Mutating an antibody Fv against an Enterobacterales cytoplasmic protein

The target was a cytoplasmic protein from Enterobacterales, or possibly one domain of it: MNTPEYEKLRDDVADLEESLYELHLRMRGMTASYLWHGSDTAERMAGLIISELDLKLVELYRQAATLVKHLR

The starting Fv, numbered sequentially along each chain, was: VH: EVQLVESGGGVVQPGRSLRLSCAASGFTFSRARMHWVRQAPGKGLEWVAVIYYSGRFIYYADSVKGRFTISRDNSKSTLYLQMNNLRAEDTAVYYCARDGRGYFSEGGGLGEALDYWGQGTLVTVSS VL: QSVLTQPPSVSAAPGQKVTISCSGSSSNIARQPVSWYQQLPGTAPKLLIYDSTKRASGIPDRFSGSKSGTSATLGITGLQTGDEADYYCGTLIASDRTYVFGGGTKLTVL

Structure prediction before any mutation:
Amino acid sequence: MNTPEYEKLRDDVADLEESLYELHLRMRGMTASYLWHGSDTAERMAGLIISELDLKLVELYRQAATLVKHLR
Amino acid sequence: EVQLVESGGGVVQPGRSLRLSCAASGFTFSRARMHWVRQAPGKGLEWVAVIYYSGRFIYYADSVKGRFTISRDNSKSTLYLQMNNLRAEDTAVYYCARDGRGYFSEGGGLGEALDYWGQGTLVTVSS
Amino acid sequence: QSVLTQPPSVSAAPGQKVTISCSGSSSNIARQPVSWYQQLPGTAPKLLIYDSTKRASGIPDRFSGSKSGTSATLGITGLQTGDEADYYCGTLIASDRTYVFGGGTKLTVL
């Protein structure tokens, strides 16, 4: 199954997975800064929303990682 | 079996440069995040740098920023560390390590763990 | 200075239980997965525990990990002389996307 056509697809999906994980780390950092260490209610509310978005991002990452495995 | 073999260590004078290599086998190197970790004689572990799959994302410890460059060649399954302007405090055994993080973590976070380590290569910076 | 604090040393007799603590903060230990590493004398580190509580492949169940609040704990039961080693905790610093180790704990089995 490793044709040149599928080589680009595998690379693109792996790059997608990589990008989703790095973005997840950014959102973990923002959650720490604003939800856990926020200086006022506005910051902590933004951090809460970001932490909930990050939960959805982890699910997207899970699906991308599963796709990478299937394209092997 | 997963194997990581570092090379390129040696004795160098302060201010000089050295390039370390880490040859990887037994896993899909192009889909693994790779780290360098060092340990000064008699001291604890100090994380140095990470490079992601494609080489697009790279992060360094503050102690080496601007002096060290991590890189990889996925076609050769090899990780590199270029160390410039070496100082006495850079004297250490340098390990390469694979990030073996699973795709899922309970509680909503993704774990980071260094699941395989090489044997290390000694870098001594002295005059 | 490490953001993760471990006792410099612990000791116990063969067959006993020991715990090794790793103290951090709400921005790391409390919110980030913790890993534990064993370094036997003269060898490279080896992963023992990942994701705070899960044993790495081939690690006997006498090794356990737990986390409460801003502190993580490595537990070792049925101590053997072969367990004499340095033990390190590690975690991500998410804001910088960097990694950090604790200062290490030397375990002596008397």
């Amino acid at each position: 199954m490793n044709t040149p056509e599928y080589e680009k697809l595998r690379d693109d999906v792996a790059d997608l997975e990589e990008s989703l994980y790095e973005l997840h780390l950014r959102m973990r950092g923002m959650t720490a800064s604003y939800l856990w260490h926020g200086s006022d209610t506005a910051e902590r509310m933004a951090g809460l929303i970001i932490s909930e978005l990050d939960l959805k991002l982890v699910e997207l990452y899970r699906q991308a990682a599963t796709l990478v495995k299937h394209l092997r | 079996e997963v194997q990581l073999v570092e090379s390129g260590g040696g004795v160098v004078q302060p201010g000089r440069s050295l390039r370390l290599s880490c040859a990887a086998s037994g896993f899909t190197f192009s889909r693994a995040r790779m780290h360098w970790v060092r340990q000064a004689p008699g001291k604890g572990l100090e994380w140095v740098a990470v490079i992601y799959y494609s080489g697009r994302f790279i992060y360094y410890a503050d102690s080496v920023k601007g002096r060290f460059t991590i890189s990889r060649d996925n076609s050769k399954s090899t990780l590199y560390l270029q160390m410039n302007n070496l100082r006495a405090e850079d004297t250490a055994v340098y390990y390469c390590a694979r990030d073996g993080r699973g795709y899922f973590s309970e509680g909503g976070g993704l774990g980071e763990a260094l699941d395989y380590w090489g044997q290390g290569t000694l870098v001594t910076v002295s005059s | 200075q490490s953001v993760l604090t471990q006792p410099p040393s612990v000791s116990a007799a063969p067959g006993q239980k020991v715990t090794i603590s790793c103290s951090g903060s709400s921005s790391n230990i409390a919110r980030q997965p913790v890993s534990w590493y064993q370094q036997l004398p003269g060898t490279a580190p080896k992963l023992l525990i990942y994701d705070s509580t899960k044993r790495a492949s081939g690690i006997p169940d006498r090794f356990s990990g737990s986390k409460s609040g801003t502190s993580a704990t490595l537990g070792i039961t049925g101590l053997q002389t072969g367990d004499e080693a340095d033990y390190y905790c590690g975690t991500l610093i998410a804001s910088d996307r960097t990694y950090v180790f604790g200062g290490g704990t030397k375990l002596t089995v008397l």

All structures and binding effects here were computed with a model, not measured.

The first mutant was VL S26D+A94K, and predicted affinity decreased sharply against the starting design, our initial reference. VL S26 had hydrogen-bonded to target H37, and VL A94 had rested against target R28. A lysine beside that arginine could be repelled, but the mutant could not be placed reliably on the target, and neither mutation can be singled out.

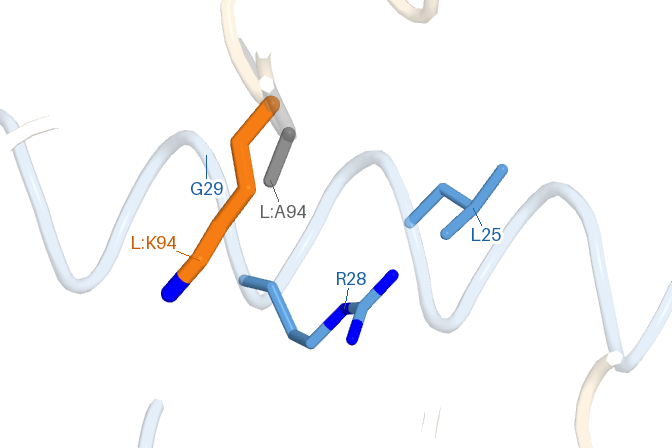
VL A94K near target L25, R28 and G29, with the old side chain in gray, the new one in orange and the target's residues in blue. Only one of the repeated predictions is pictured each time, with dashes for its possible hydrogen bonds; the description keeps to bonds found in a majority of the models.

With VH R31G, computed binding stayed about level. The arginine, in CDR-H1, had formed a salt bridge with target D11 and lain against A14, whereas glycine made no lasting contact. That ion pair apparently contributed little, as is common for charges exposed to water.

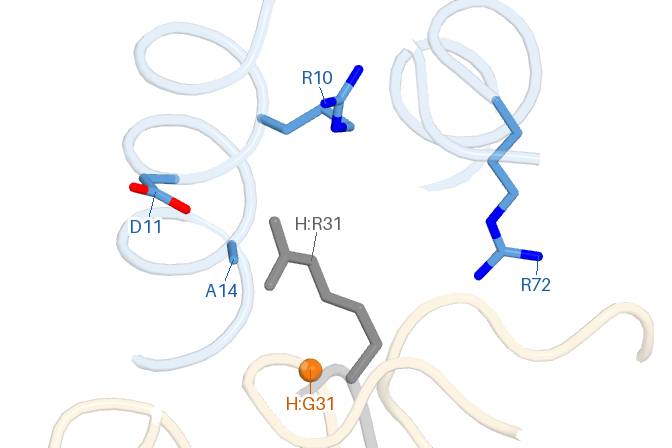
VH R31G with target R10, D11 and A14.

VH F104I, in CDR-H3, also left predicted affinity essentially unchanged. The phenylalanine had no persistent contact in the reference. Isoleucine reached target R62, and VH L110 gained a backbone hydrogen bond to target H24, but VH R101 came away from target Y21. The gains and the loss may have cancelled.

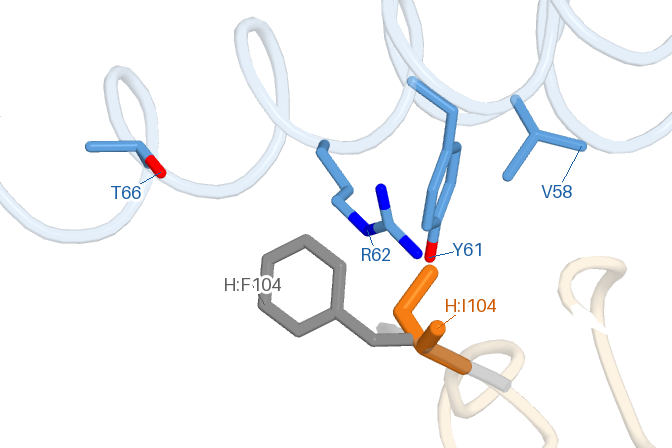
VH F104I with target V58, Y61, R62 and T66.

Next came VH Y53S+R56D in CDR-H2, with no real change in the modelled interface's quality. Serine gave up the tyrosine's packing on target E17 and E18, but kept the backbone hydrogen bond to E18 and added another. Aspartate lost the arginine's links to target D15, E18 and S19, while VH S54 and F57 each lost a contact with E18. The contacts do not explain why so much loss was tolerated.

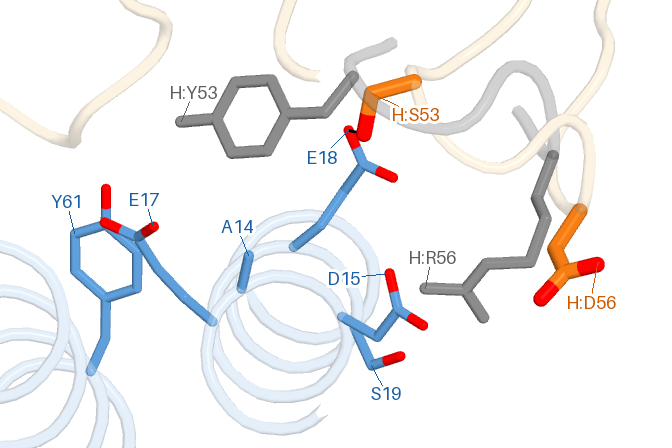
VH Y53S+R56D with target D15, E17, E18 and S19.

VH Y53Q+F104S was predicted to leave the complex about as stable as before. Glutamine retained only the backbone hydrogen bond to target E18, which needs no particular side chain. VH S104, like the phenylalanine, made no regular contact, and VH R101 again left target Y21. Neither ring seemed essential in this reference.

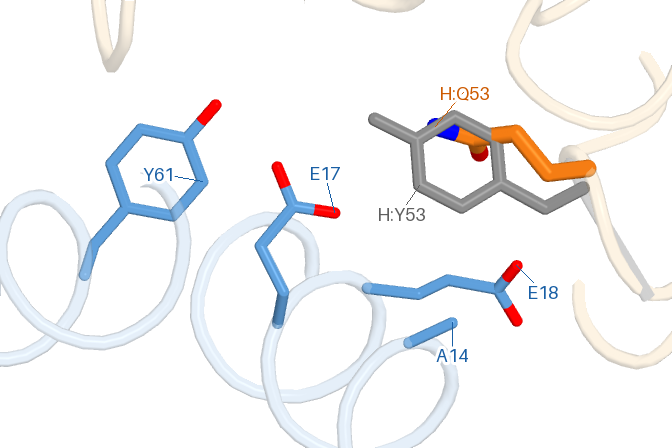
VH Y53Q with target A14, E17 and E18.

For VH Y53S+E112D, computed binding went down. VH E112, in CDR-H3, had packed against and hydrogen-bonded to target Y21 while forming a salt bridge with R28. Aspartate, one carbon shorter, kept only the hydrogen bond. VH R56 also moved its salt bridge from target E18 to D15. Since VH Y53S had been tolerated in another pair, the shortened acid was the likelier cause, though it was not tested alone.

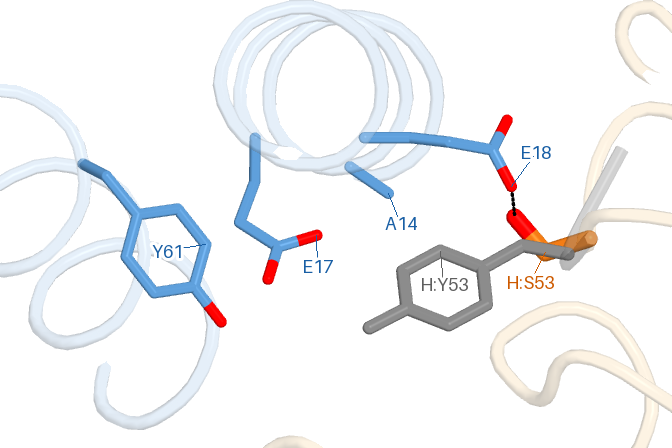
VH Y53S with target E17, E18 and Y61.

The modelled interface deteriorated with VH Y53F+R56L. Phenylalanine held on to target E18 but not E17, and leucine made none of the arginine's polar contacts, although VH Y103 newly reached target V68. Losing the arginine had been tolerated earlier, so that loss is an incomplete explanation. Perhaps this more hydrophobic pair was a poor match for an acidic surface.

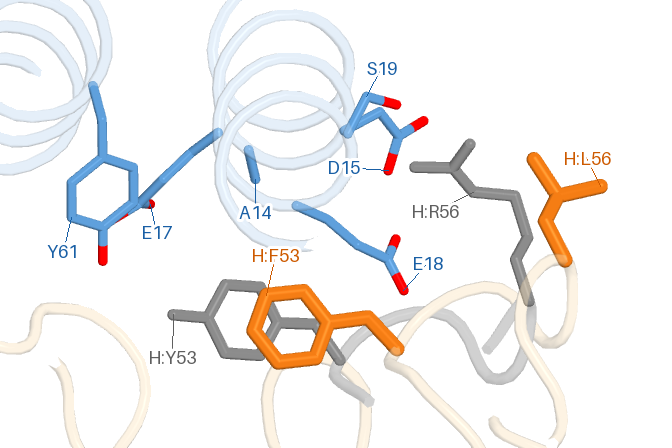
VH Y53F+R56L with target D15, E17, E18 and S19.

VH Y53K with VL A94S, or VH Y53K+VL A94S, decreased predicted affinity. The lysine formed a salt bridge with target E17 and kept the contacts with E18, while the serine still lay against target R28. Elsewhere, VH R56 lost its hydrogen bond to the target D15 backbone, and VH E112 its packing on Y21. A new ion pair was thus no guarantee of a better design.

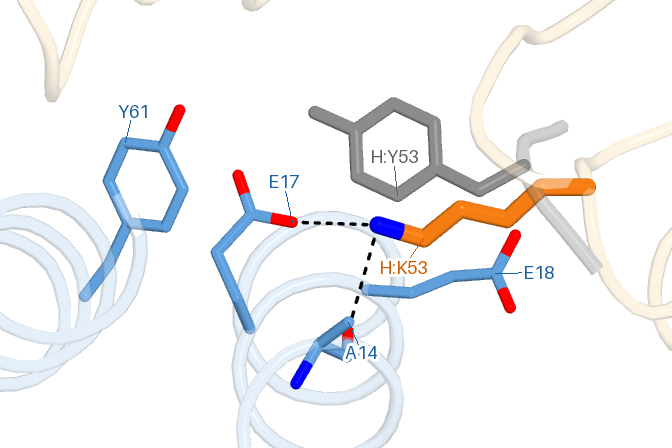
VH Y53K with target A14, E17 and E18.

Computed binding held steady for VH Y53S+G108A. Serine again hydrogen-bonded to target E18, and neither glycine nor alanine at VH 108 engaged the target consistently. VH Y52 lost its packing on target Y21, apparently at little cost.

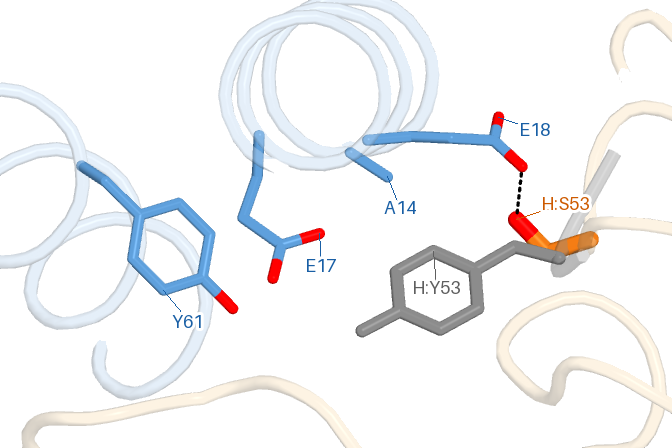
VH Y53S with target E17, E18 and Y61.

With VH S105E, in CDR-H3, predicted affinity increased. The serine had made no stable contact, and the glutamate only grazed target Y61. However, nearby VH Y103 now packed against target E17 and V68, which suggests that the mutation worked indirectly, by changing how the loop sat. VH S105E was carried forward into the new reference.

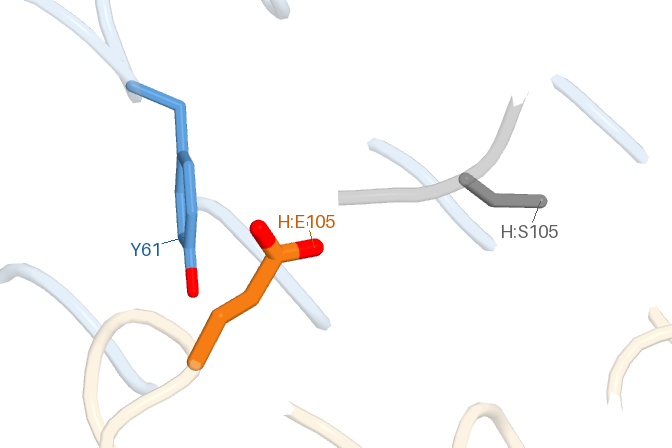
VH S105E beside target Y61, with the old binder laid onto the new pose.

On that background, VH Y52S+L110I was predicted to stabilize the complex. VH Y52 had lain across target E18, Y21 and E22. Serine touched only E18 but hydrogen-bonded to it, and VH Y59 gained packing on target E22. VH L110 had no lasting contact in this reference, nor did isoleucine. A small hydroxyl side chain may suit the glutamate better than a bulky ring, but the credit cannot be divided. Both mutations joined the reference.

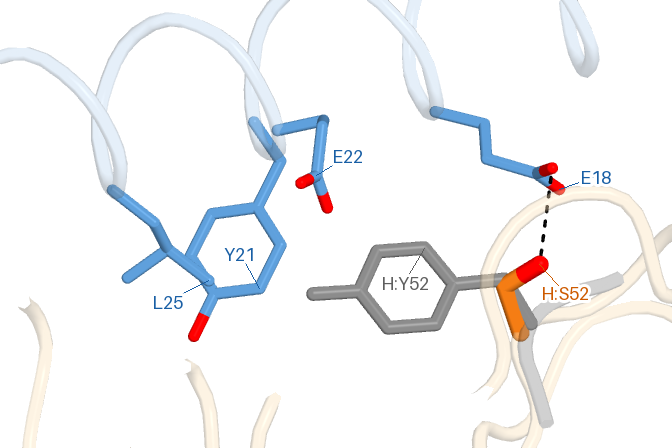
VH Y52S with target E18, Y21, E22 and L25.

VL A94S alone, in CDR-L3, made computed binding go down. Alanine had packed against target R28, whereas serine merely brushed L25, R28 and G29. VH R33 gained a salt bridge with target E22, but VH R31 lost its own with D11, and VH Y103 left A14 and E17. A methyl group may fit the nonpolar stem of target R28 better than a hydroxyl does, which could also help explain the earlier result with VH Y53K.

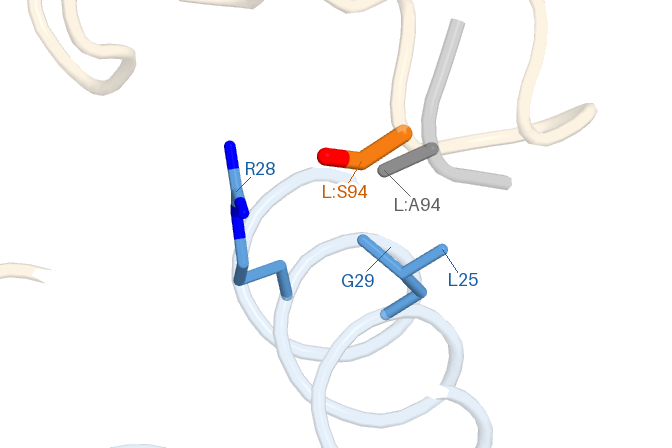
VL A94S with target L25, R28 and G29.

VH R101A+VL A94S was predicted to destabilize the complex. In the reference, VH R101 formed a salt bridge with target E17, lay against Y21 and hydrogen-bonded to Y61. Alanine did none of this, while VL S94 stayed against target R28. The Fv shifted, bringing VH I110 onto target H24, V58 and Y61 and taking VH Y103 off A14, E17 and V68. Either mutation could have contributed.

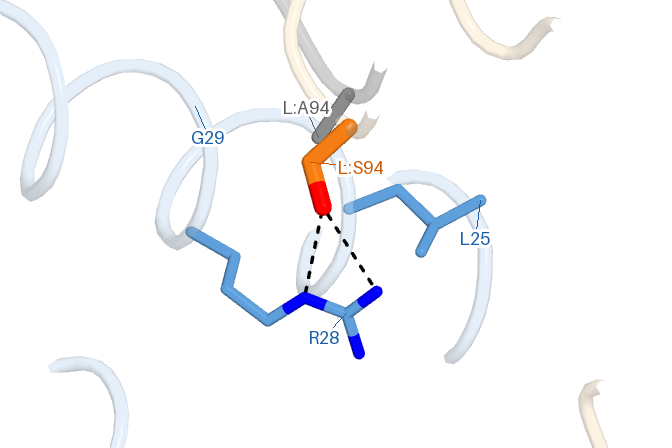
VL A94S, from its pairing with VH R101A, near target L25, R28 and G29.

Predicted affinity also decreased for VL R31S+A94S. VL R31, in CDR-L1, had rested on the ring of target W36, and the short serine only skimmed target A32. VL S94 kept its contact with target R28, but VH Y103 again lost its packing. Because VL A94S was unfavorable by itself, the cost of losing the tryptophan contact remained uncertain.

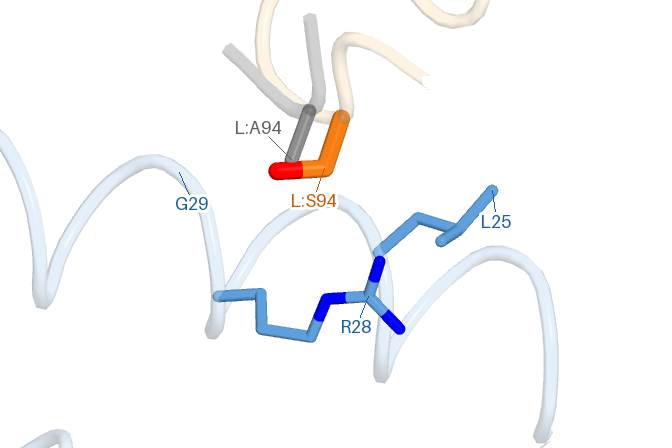
VL A94S, from its pairing with VL R31S, near target L25, R28 and G29.

With VH R101A on its own, the modelled interface deteriorated. Alanine lost the links to target E17 and Y61 and hardly reached Y21. The Fv shifted, VH Y103 left target A14 and V68, and VH F104 lost a backbone hydrogen bond to target E17. The arginine therefore seemed both to grip the target and to hold the surrounding loop in place.

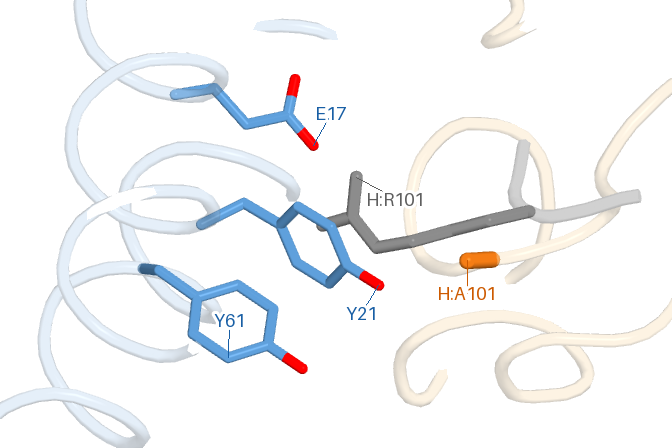
VH R101A with target E17, Y21 and Y61.

VL L92R, in CDR-L3, sent computed binding down steeply. The leucine had made only light contact with target Y21, L25 and R28. Arginine packed on L25 but brought its positive charge close to R28. The Fv moved and VH Y103 lost its packing, despite new contacts from VH G109 and I110 to target Y61. Charge repulsion and added bulk were the likely causes.

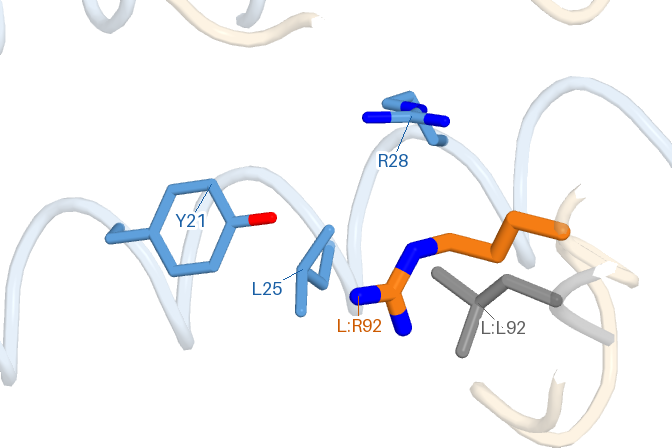
VL L92R with target Y21, L25 and R28.

The best design overall was VH Y52S+S105E+L110I. Its predicted affinity was far higher than the start's, though its interface was modelled with only moderate confidence.

Its sequence was: VH: EVQLVESGGGVVQPGRSLRLSCAASGFTFSRARMHWVRQAPGKGLEWVAVISYSGRFIYYADSVKGRFTISRDNSKSTLYLQMNNLRAEDTAVYYCARDGRGYFEEGGGIGEALDYWGQGTLVTVSS VL: QSVLTQPPSVSAAPGQKVTISCSGSSSNIARQPVSWYQQLPGTAPKLLIYDSTKRASGIPDRFSGSKSGTSATLGITGLQTGDEADYYCGTLIASDRTYVFGGGTKLTVL

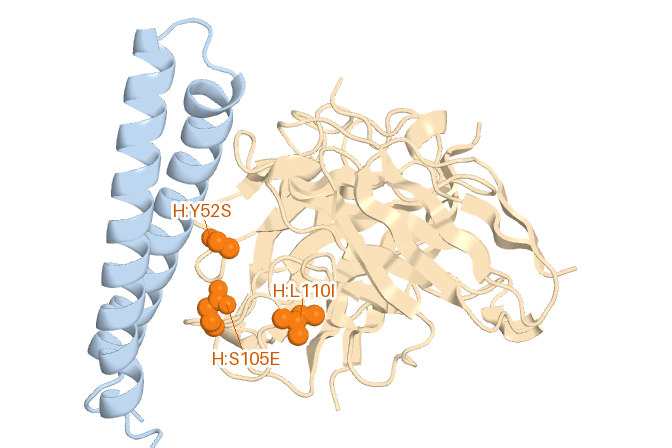
The whole final complex, with the target in pale blue, the Fv in pale orange and the side chains that differ from the start as orange spheres.

So what did this helical target want? The predictions favored a long, positive side chain at VH 101, reaching target E17, Y21 and Y61, and probably a full-length glutamate at VH 112, spanning Y21 and R28. They also favored glutamate at VH 105, apparently for its effect on CDR-H3. In the final model, VH Y103 and F104 laid their rings on a largely nonpolar patch that included target V13, A14, A64, A65 and V68. VH F104 had been replaceable at the start, but was not retested once it was engaged.

Around target E18 and E22, the favored design offered hydrogen-bond donors and positive charge: VH S52, which arrived together with I110, along with VH S54, R56 and Y59 and VL R97. VH R31 was dispensable in the starting design, and VH 53 accepted serine or glutamine in several pairs.

Near target L25 and R28, the predictions favored uncharged, nonpolar side chains, with leucine at VL 92 and alanine at VL 94. They argued against adding positive charge beside target R28, putting even a small hydroxyl at VL 94, or cutting VH R101 back to alanine, and more tentatively against shortening VH E112 or making VH 53 and 56 hydrophobic together.